The starting design is an antibody Fv modelled against ThiS, a sulfur carrier protein from Bacillales. It sits over the target's last strand and glycine-rich tail. All structures and binding effects described here are computed, not measured.

Target sequence: MQLKINGETREVAARTLSELIHQFGLNERLVVAEVDGEIIDRSEWEEARLTEGMCIELVQFVGGG

Starting design: VH: QVQLVQSGAEVKKPGSSVKVSCKASGGSIYDDVISWVRQAPGQGLEWMGWIVQSWGLENYAQKFQGRVIITADESSNTAYMELNSLKSEDTAVYYCAKQELTEESPGIYTITSPIEIWGQGTMVTVSS VL: DIVLTQTPLSLPVSLGDQASISCRSSQSVVDSKGNTLLHWYLQKPGQSPKLLIYKVSNRASGVPDRFSGSGSGTDFTLKISRVEAEDLGVYFCSQMDSDLEFTFGAGTKLELK

Modelled complex:
Amino acid sequence: MQLKINGETREVAARTLSELIHQFGLNERLVVAEVDGEIIDRSEWEEARLTEGMCIELVQFVGGG
Amino acid sequence: QVQLVQSGAEVKKPGSSVKVSCKASGGSIYDDVISWVRQAPGQGLEWMGWIVQSWGLENYAQKFQGRVIITADESSNTAYMELNSLKSEDTAVYYCAKQELTEESPGIYTITSPIEIWGQGTMVTVSS
Amino acid sequence: DIVLTQTPLSLPVSLGDQASISCRSSQSVVDSKGNTLLHWYLQKPGQSPKLLIYKVSNRASGVPDRFSGSGSGTDFTLKISRVEAEDLGVYFCSQMDSDLEFTFGAGTKLELK
């Protein structure tokens, strides 16, 4: 399905927000997911279904490396 | 210039909980990082966790995971730290502290600034 | 987890002495611009900590130039060229790691002989 992720249209095979976040390989403790302008609590990520054309912001919090 | 003013000293019994407040004035803390750091008498500084209220994100030191809850209330411009199941070794001065949150690029925030502003500290004494 | 080791833990001085405090990190932590994220705080008796030096060598606003920070990699030093009475207290180094957790050194108490 096609989603807009961080301002870019992408083809993804993930069905849930949790699957999408895992595919990006991000540090999930330090990620906030916003779907169509609404922050989705991480306890809801596994049950949050993705649908065609959703606008998703994956916000990362980073320190030093 | 932001100032952080904390709630007064507390005396608690083992097994109880404490909730310390940290009220900001001179500017909003909604978009900032608020950390909680404690210091047992005669000891060093120990980081407990932080909150970024605008993103609903908390991060806790592993030692305190499951016992500490850090929250904030935008309308009162106040952050809170609640420590549960208190033990005598939790006797300490508890500080709130503020640092900037920086958007390095779209959707990527950095927490690399030093802490510049500290509250005055709140003494919590846990004794039977 | 990062471990910060400060030496000495207690540094007795006379006023006017030069003082040197070491902080060793178990690993180097830098930001995306290459700045090493090692900071120094001073806690005077009965007070909250205050920022002294940030990112190794940068003095915070209002900090006198008798304070200098240096170092690279994992070895860092704070120097005071001429100790004054207001410099007495406990000095802490700190870093924030890649998991966004703060670590503090155990502190170095600068005190009169």

The prefixes H: and L: mark the antibody's heavy and light chains, each numbered sequentially, and unprefixed residues belong to the target.

CDR-H3 runs alongside the target strand, with backbone hydrogen bonds from H:Gly107 to Gln60 and from H:Tyr109 to Gln60 and Val62. Nearby, Leu30, Val32, Val59 and Phe61 form a hydrophobic patch, covered by side chains including H:Trp55, H:Leu57, H:Tyr109 and L:Leu100. The light chain also meets the tail and forms a salt bridge from L:Glu101 to Arg29.

How does H:L57F change binding to the target? It erodes predicted binding. Phenylalanine lies against Leu30, Val32 and Phe61 just as this CDR-H2 leucine does, but H:Trp50 loses Leu30, and the Arg29 salt bridge passes from L:Glu101 to L:Asp99. The larger ring may be unsettling its neighbours, and the starting design remains the running best.

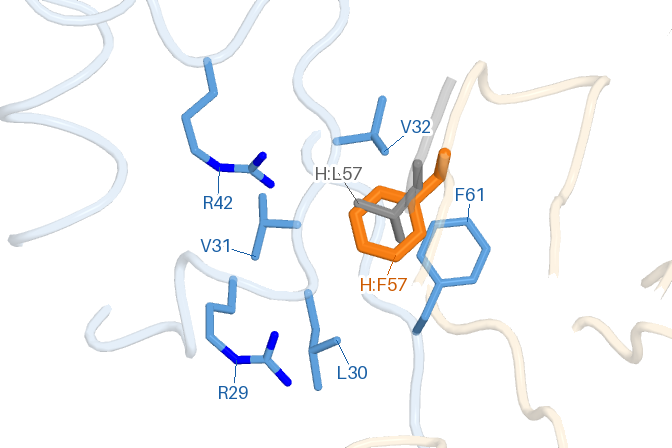
H:L57F beside Leu30, Val32 and Phe61, with the old side chain in gray, the new one in orange and target residues in blue. In every panel, a dashed line is a polar contact in that particular model; some don't hold up in repeat predictions, and the text doesn't count them.

Do H:L101F, H:G107Q and L:D99T together weaken or strengthen binding? Neither; the prediction is about steady. In CDR-H3, H:Phe101 still meets Phe61, while H:Gln107 keeps the backbone bond, reaches Asn6 and Val59, and hydrogen-bonds to Glu57. In CDR-L3, L:Thr99 gives up a backbone hydrogen bond to Arg29. Gains and losses may cancel, and none of the mutations is kept.

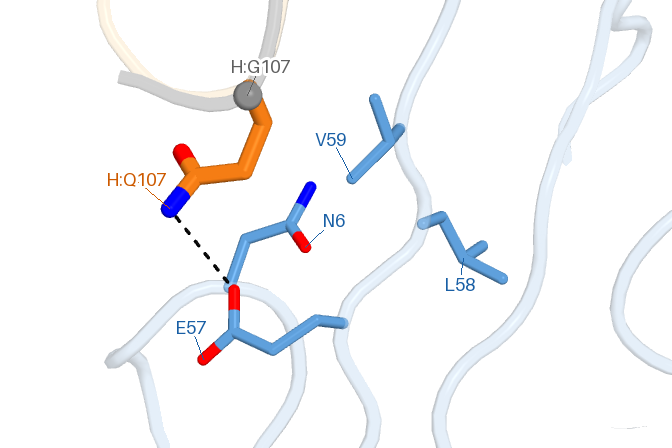
H:G107Q with Asn6, Glu57 and Val59.

Is the variant with H:L101T, H:G107S and L:D31S an improvement? No, it is a predicted regression. The smaller, more polar H:Thr101 only grazes Phe61, and H:Ser107 adds nothing to glycine's backbone bond. In CDR-L1, L:Ser31 stays marginal, while L:Val29 and L:Val30 let go of the tail. Thinner cover on Phe61 and a looser tail could both contribute.

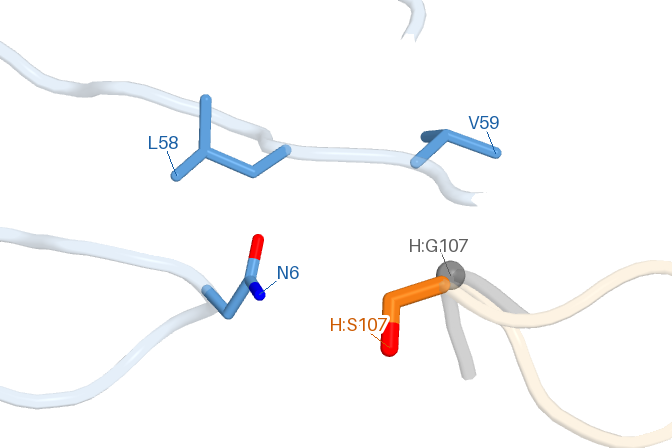
H:G107S near Asn6, Leu58 and Val59.

Does combining H:S54V, H:T110I and L:D97E cost us anything? Yes, some modelled binding is lost. H:Val54 in CDR-H2 skims Ile39 as serine does, H:Ile110 in CDR-H3 settles more fully against Val62, and L:Glu97 in CDR-L3 loses a faint touch on Gly63 and Gly64. These contacts do not readily explain the decline.

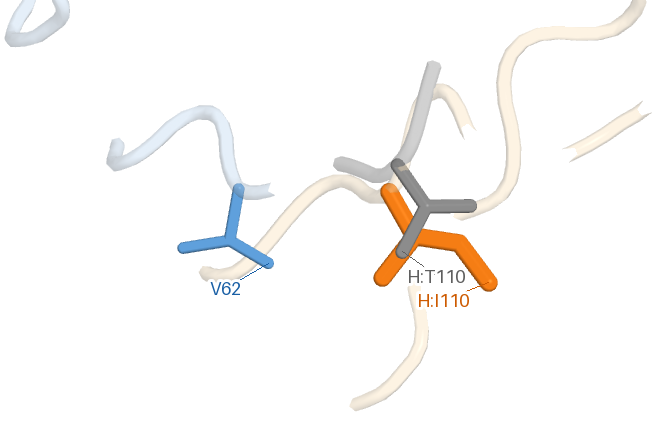
H:T110I next to Val62.

Do H:L57I, H:E104K and H:T110R improve or worsen binding? They are predicted to worsen it. H:Ile57 keeps leucine's partners. In CDR-H3, H:Lys104 loses a glancing contact with Val62, while H:Arg110 leans more closely on that residue. The light chain sheds contacts from Gly63 to Gly65, which may matter, although no single mutation can be blamed.

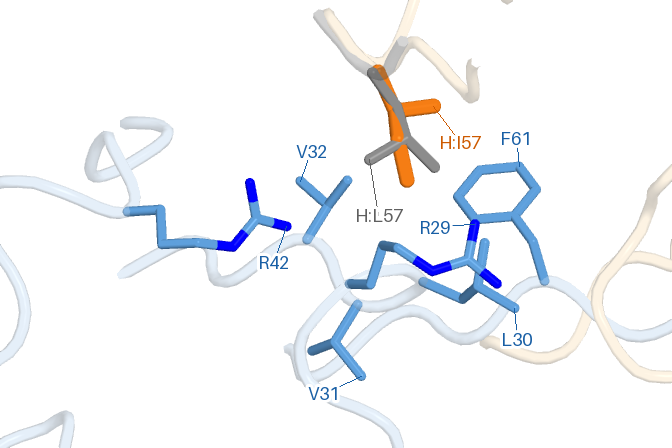
H:L57I among Leu30, Val32 and Phe61.

What does H:S54M do to binding? It leaves computed binding about where it is. Serine only brushes Ile39, and the longer methionine finds no lasting partner, suggesting that this position contributes little to the interface. Serine stays.

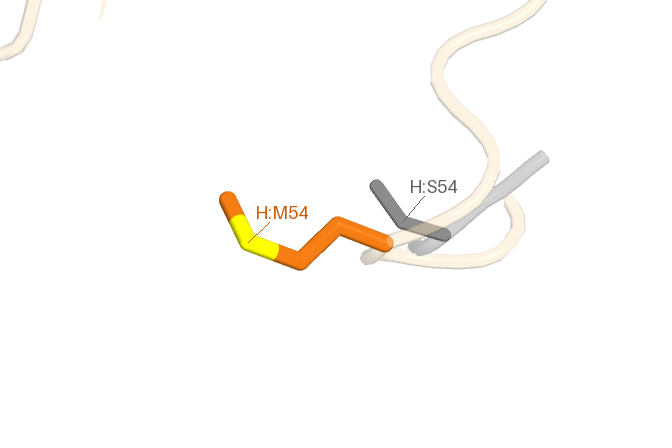
H:S54M, with no target residue close enough to draw.

Does H:L57D weaken or strengthen binding? It weakens it sharply in the prediction. Aspartate remains against Val32 and Phe61 and even forms a salt bridge with Arg42, but both it and H:Trp50 lose Leu30. Placing a carboxylate on a hydrophobic patch strips away its water, probably at a greater cost than the salt bridge repays.

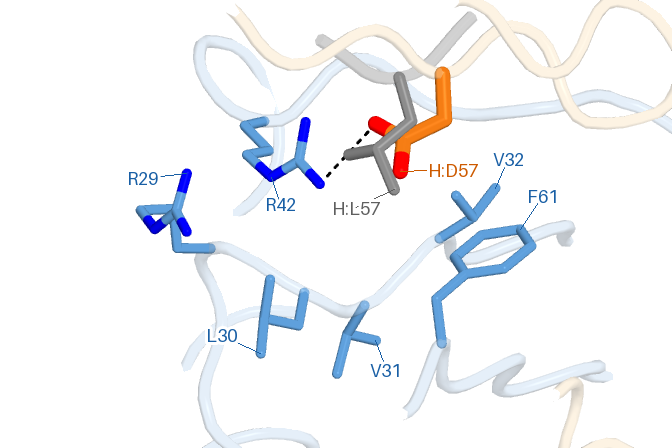
H:L57D with Leu30, Val32, Arg42 and Phe61.

Does H:Y109T represent an improvement? No, it is a large predicted regression. Threonine preserves the backbone bonds to Gln60 and Val62 and still meets Phe61, but no longer reaches Val59. Contacts elsewhere also go, including the Arg29 salt bridge. Backbone pairing alone seems insufficient here without the broad ring spanning the hydrophobic side of the strand.

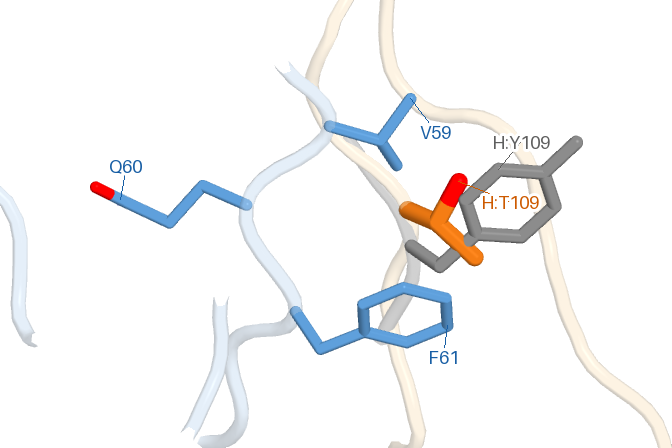
H:Y109T alongside Val59, Gln60 and Phe61.

Does H:G107Y cost us any binding? No, predicted binding gains, and this variant becomes the running best. Tyrosine keeps the backbone bond to Gln60 and lays its side chain against Asn6 and Glu57, which glycine cannot reach. L:Ser98 also picks up a backbone bond to Gly63. The likely benefit is extra covered surface with the strand pairing intact.

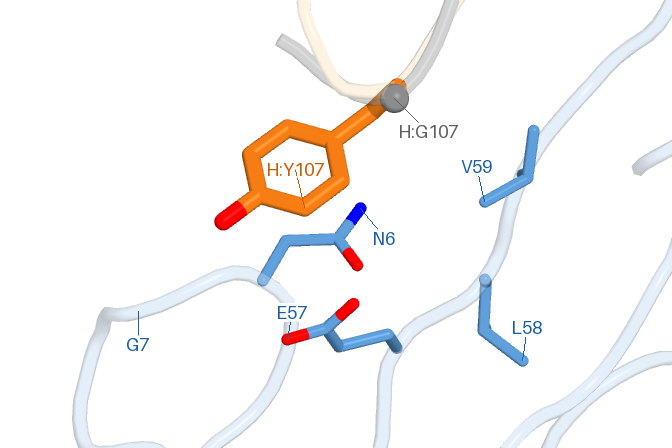
H:G107Y near Asn6, Glu57 and Val59.

Does adding L:E101L improve or worsen binding? Neither; it looks neutral in the model. This CDR-L3 position loses its salt bridge to Arg29, and leucine finds no replacement, while H:Thr110 gains contact with Val62. The bridge appears dispensable, as ion pairs exposed to water often are, but the mutation is not kept.

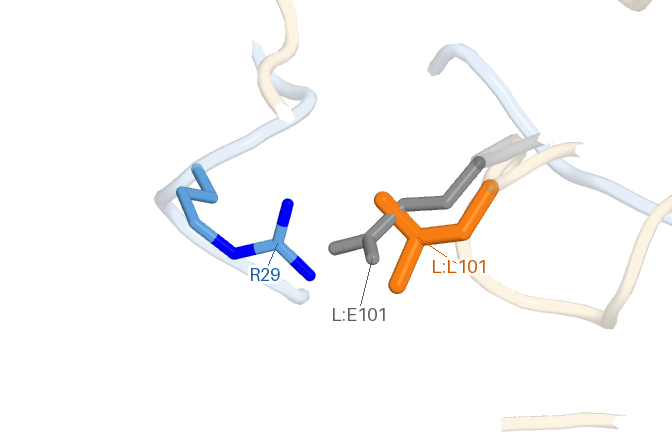
L:E101L beside Arg29.

How do H:L57V, H:N59A and L:S98T change binding? They erode predicted binding severely. In CDR-H2, the shorter H:Val57 loses Leu30, and H:Ala59 gives up asparagine's hydrogen bond to Arg29 and its contact with Leu30. In CDR-L3, L:Thr98 lacks the backbone bond to Gly63. Uncovering the Arg29 and Leu30 loop is a plausible cause, though the mutations cannot be separated.

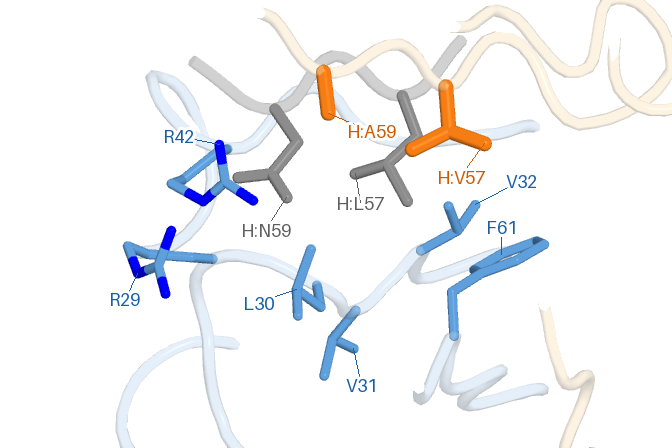
H:L57V and H:N59A with Arg29, Leu30, Val32 and Phe61.

Do H:G56R, H:I111V and H:P114Y weaken or strengthen binding? They strengthen it in the prediction, and all three join H:G107Y in the running best. None of the old residues has a stable target contact. Now H:Arg56 in CDR-H2 rests on Ile39 and hydrogen-bonds to its backbone. In CDR-H3, H:Val111 pairs its backbone with Val62 and Gly64, and H:Tyr114 lies against Gly65.

The unchanged H:Ser113 also bonds to Gly64, while a few contacts lapse, including that of H:Leu57 with Leu30. Replacing a rigid proline may let the loop follow the tail further, but the credit belongs to the set.

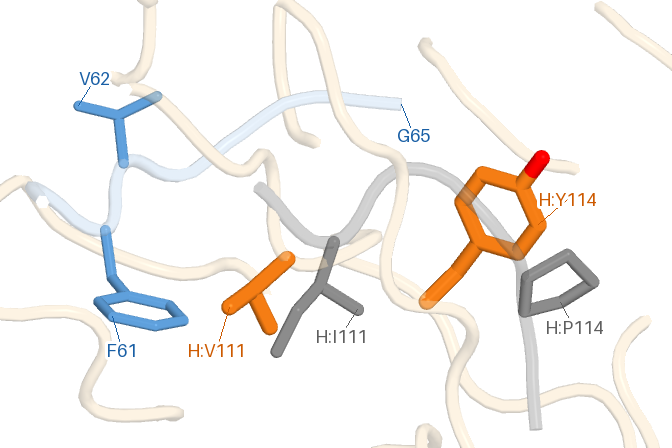
H:I111V and H:P114Y with Phe61, Val62 and Gly65.

Is H:Y107K an improvement on that? No, computed binding slips. Lysine keeps the Gln60 backbone bond, meets Val59 and forms a salt bridge with Glu57, but leaves Asn6. A flexible, charged chain seems a poor exchange for the ring's broad surface, so tyrosine stays.

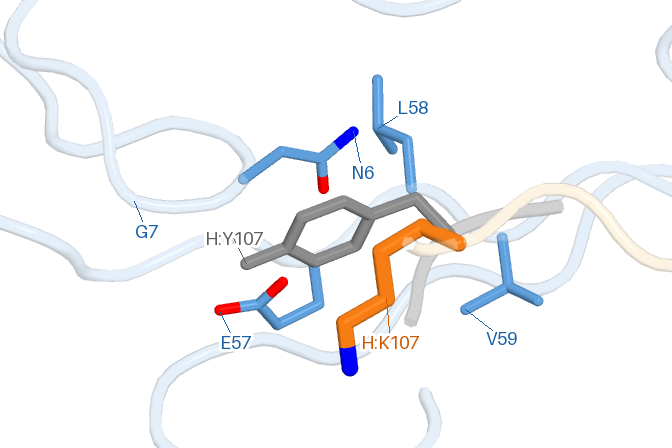
H:Y107K near Asn6, Glu57 and Val59.

Does H:I108L cost us anything? No, predicted binding holds. Leucine sits more closely against Gln60 and Val62, which this CDR-H3 isoleucine only skims. The closer contact brings no clear benefit, and the running best is unchanged.

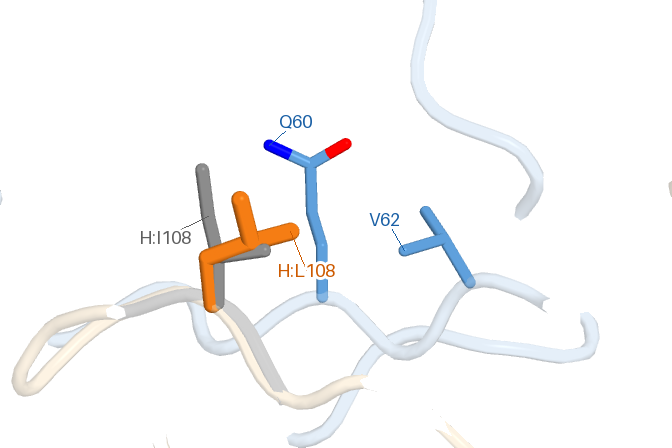
H:I108L beside Gln60 and Val62.

Do H:P106Y, L:L37H and L:L100F improve or worsen binding? They worsen it in the model. H:Tyr106 in CDR-H3 loses proline's slight touch on Val59. L:His37 in CDR-L1 extends its contact from Gly64 to Gly65, and L:Phe100 in CDR-L3 adds Gly63 to leucine's partners. However, H:Ser113 loses its bonds to Gly64, and H:Tyr60 its backbone bond to Arg29. The new light-chain rings may disturb the tail's pairing with CDR-H3.

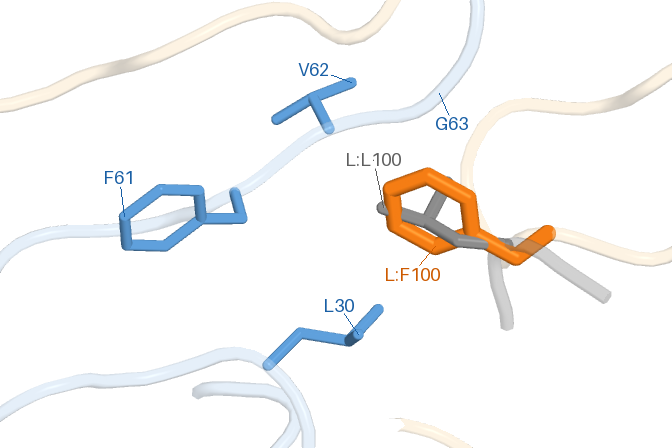
L:L100F with Leu30, Phe61, Val62 and Gly63.

The best design overall carries H:G56R, H:G107Y, H:I111V and H:P114Y. It is predicted to bind far better than the start, and its interface is modelled with confidence.

Final design: VH: QVQLVQSGAEVKKPGSSVKVSCKASGGSIYDDVISWVRQAPGQGLEWMGWIVQSWRLENYAQKFQGRVIITADESSNTAYMELNSLKSEDTAVYYCAKQELTEESPYIYTVTSYIEIWGQGTMVTVSS VL: DIVLTQTPLSLPVSLGDQASISCRSSQSVVDSKGNTLLHWYLQKPGQSPKLLIYKVSNRASGVPDRFSGSGSGTDFTLKISRVEAEDLGVYFCSQMDSDLEFTFGAGTKLELK

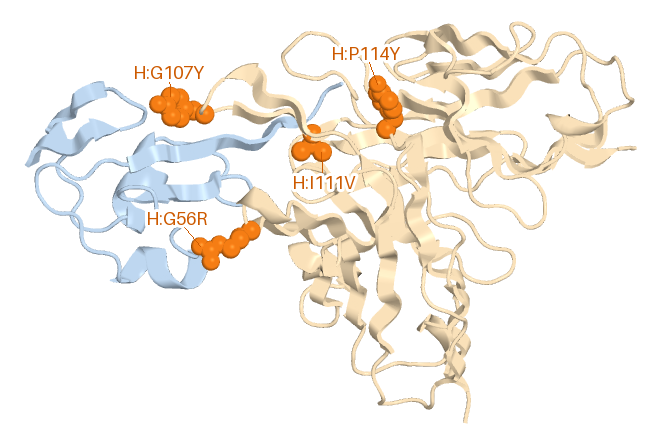
The final complex, with the target in pale blue, the binder in pale orange and side chains that differ from the start as orange spheres.

For this target, the predictions favor a binder that pairs its backbone with the last strand and continues along the tail, here through H:Tyr107, H:Tyr109, H:Val111 and H:Ser113. Side chains matter along that stretch too: the aromatic H:Tyr109 spans Val59 and Phe61, and H:Tyr107 covers Asn6 and Glu57. A long hydrogen-bond donor at H:56, valine at H:111 and tyrosine at H:114 are favored as a group.

The predictions also favor well-fitted hydrophobic cover around Phe61, supplied by H:Trp55, H:Leu57, H:Leu101 and L:Leu100, with the polar H:Asn59 meeting Arg29. Positions H:54, H:108 and L:101 look more forgiving. The changes to avoid are a negative charge or a bulky ring at H:57, a small side chain at H:109, and combinations that loosen the tail or uncover the Arg29 loop. At both H:57 and H:107, trading a fitted side chain for a salt bridge lowers predicted binding.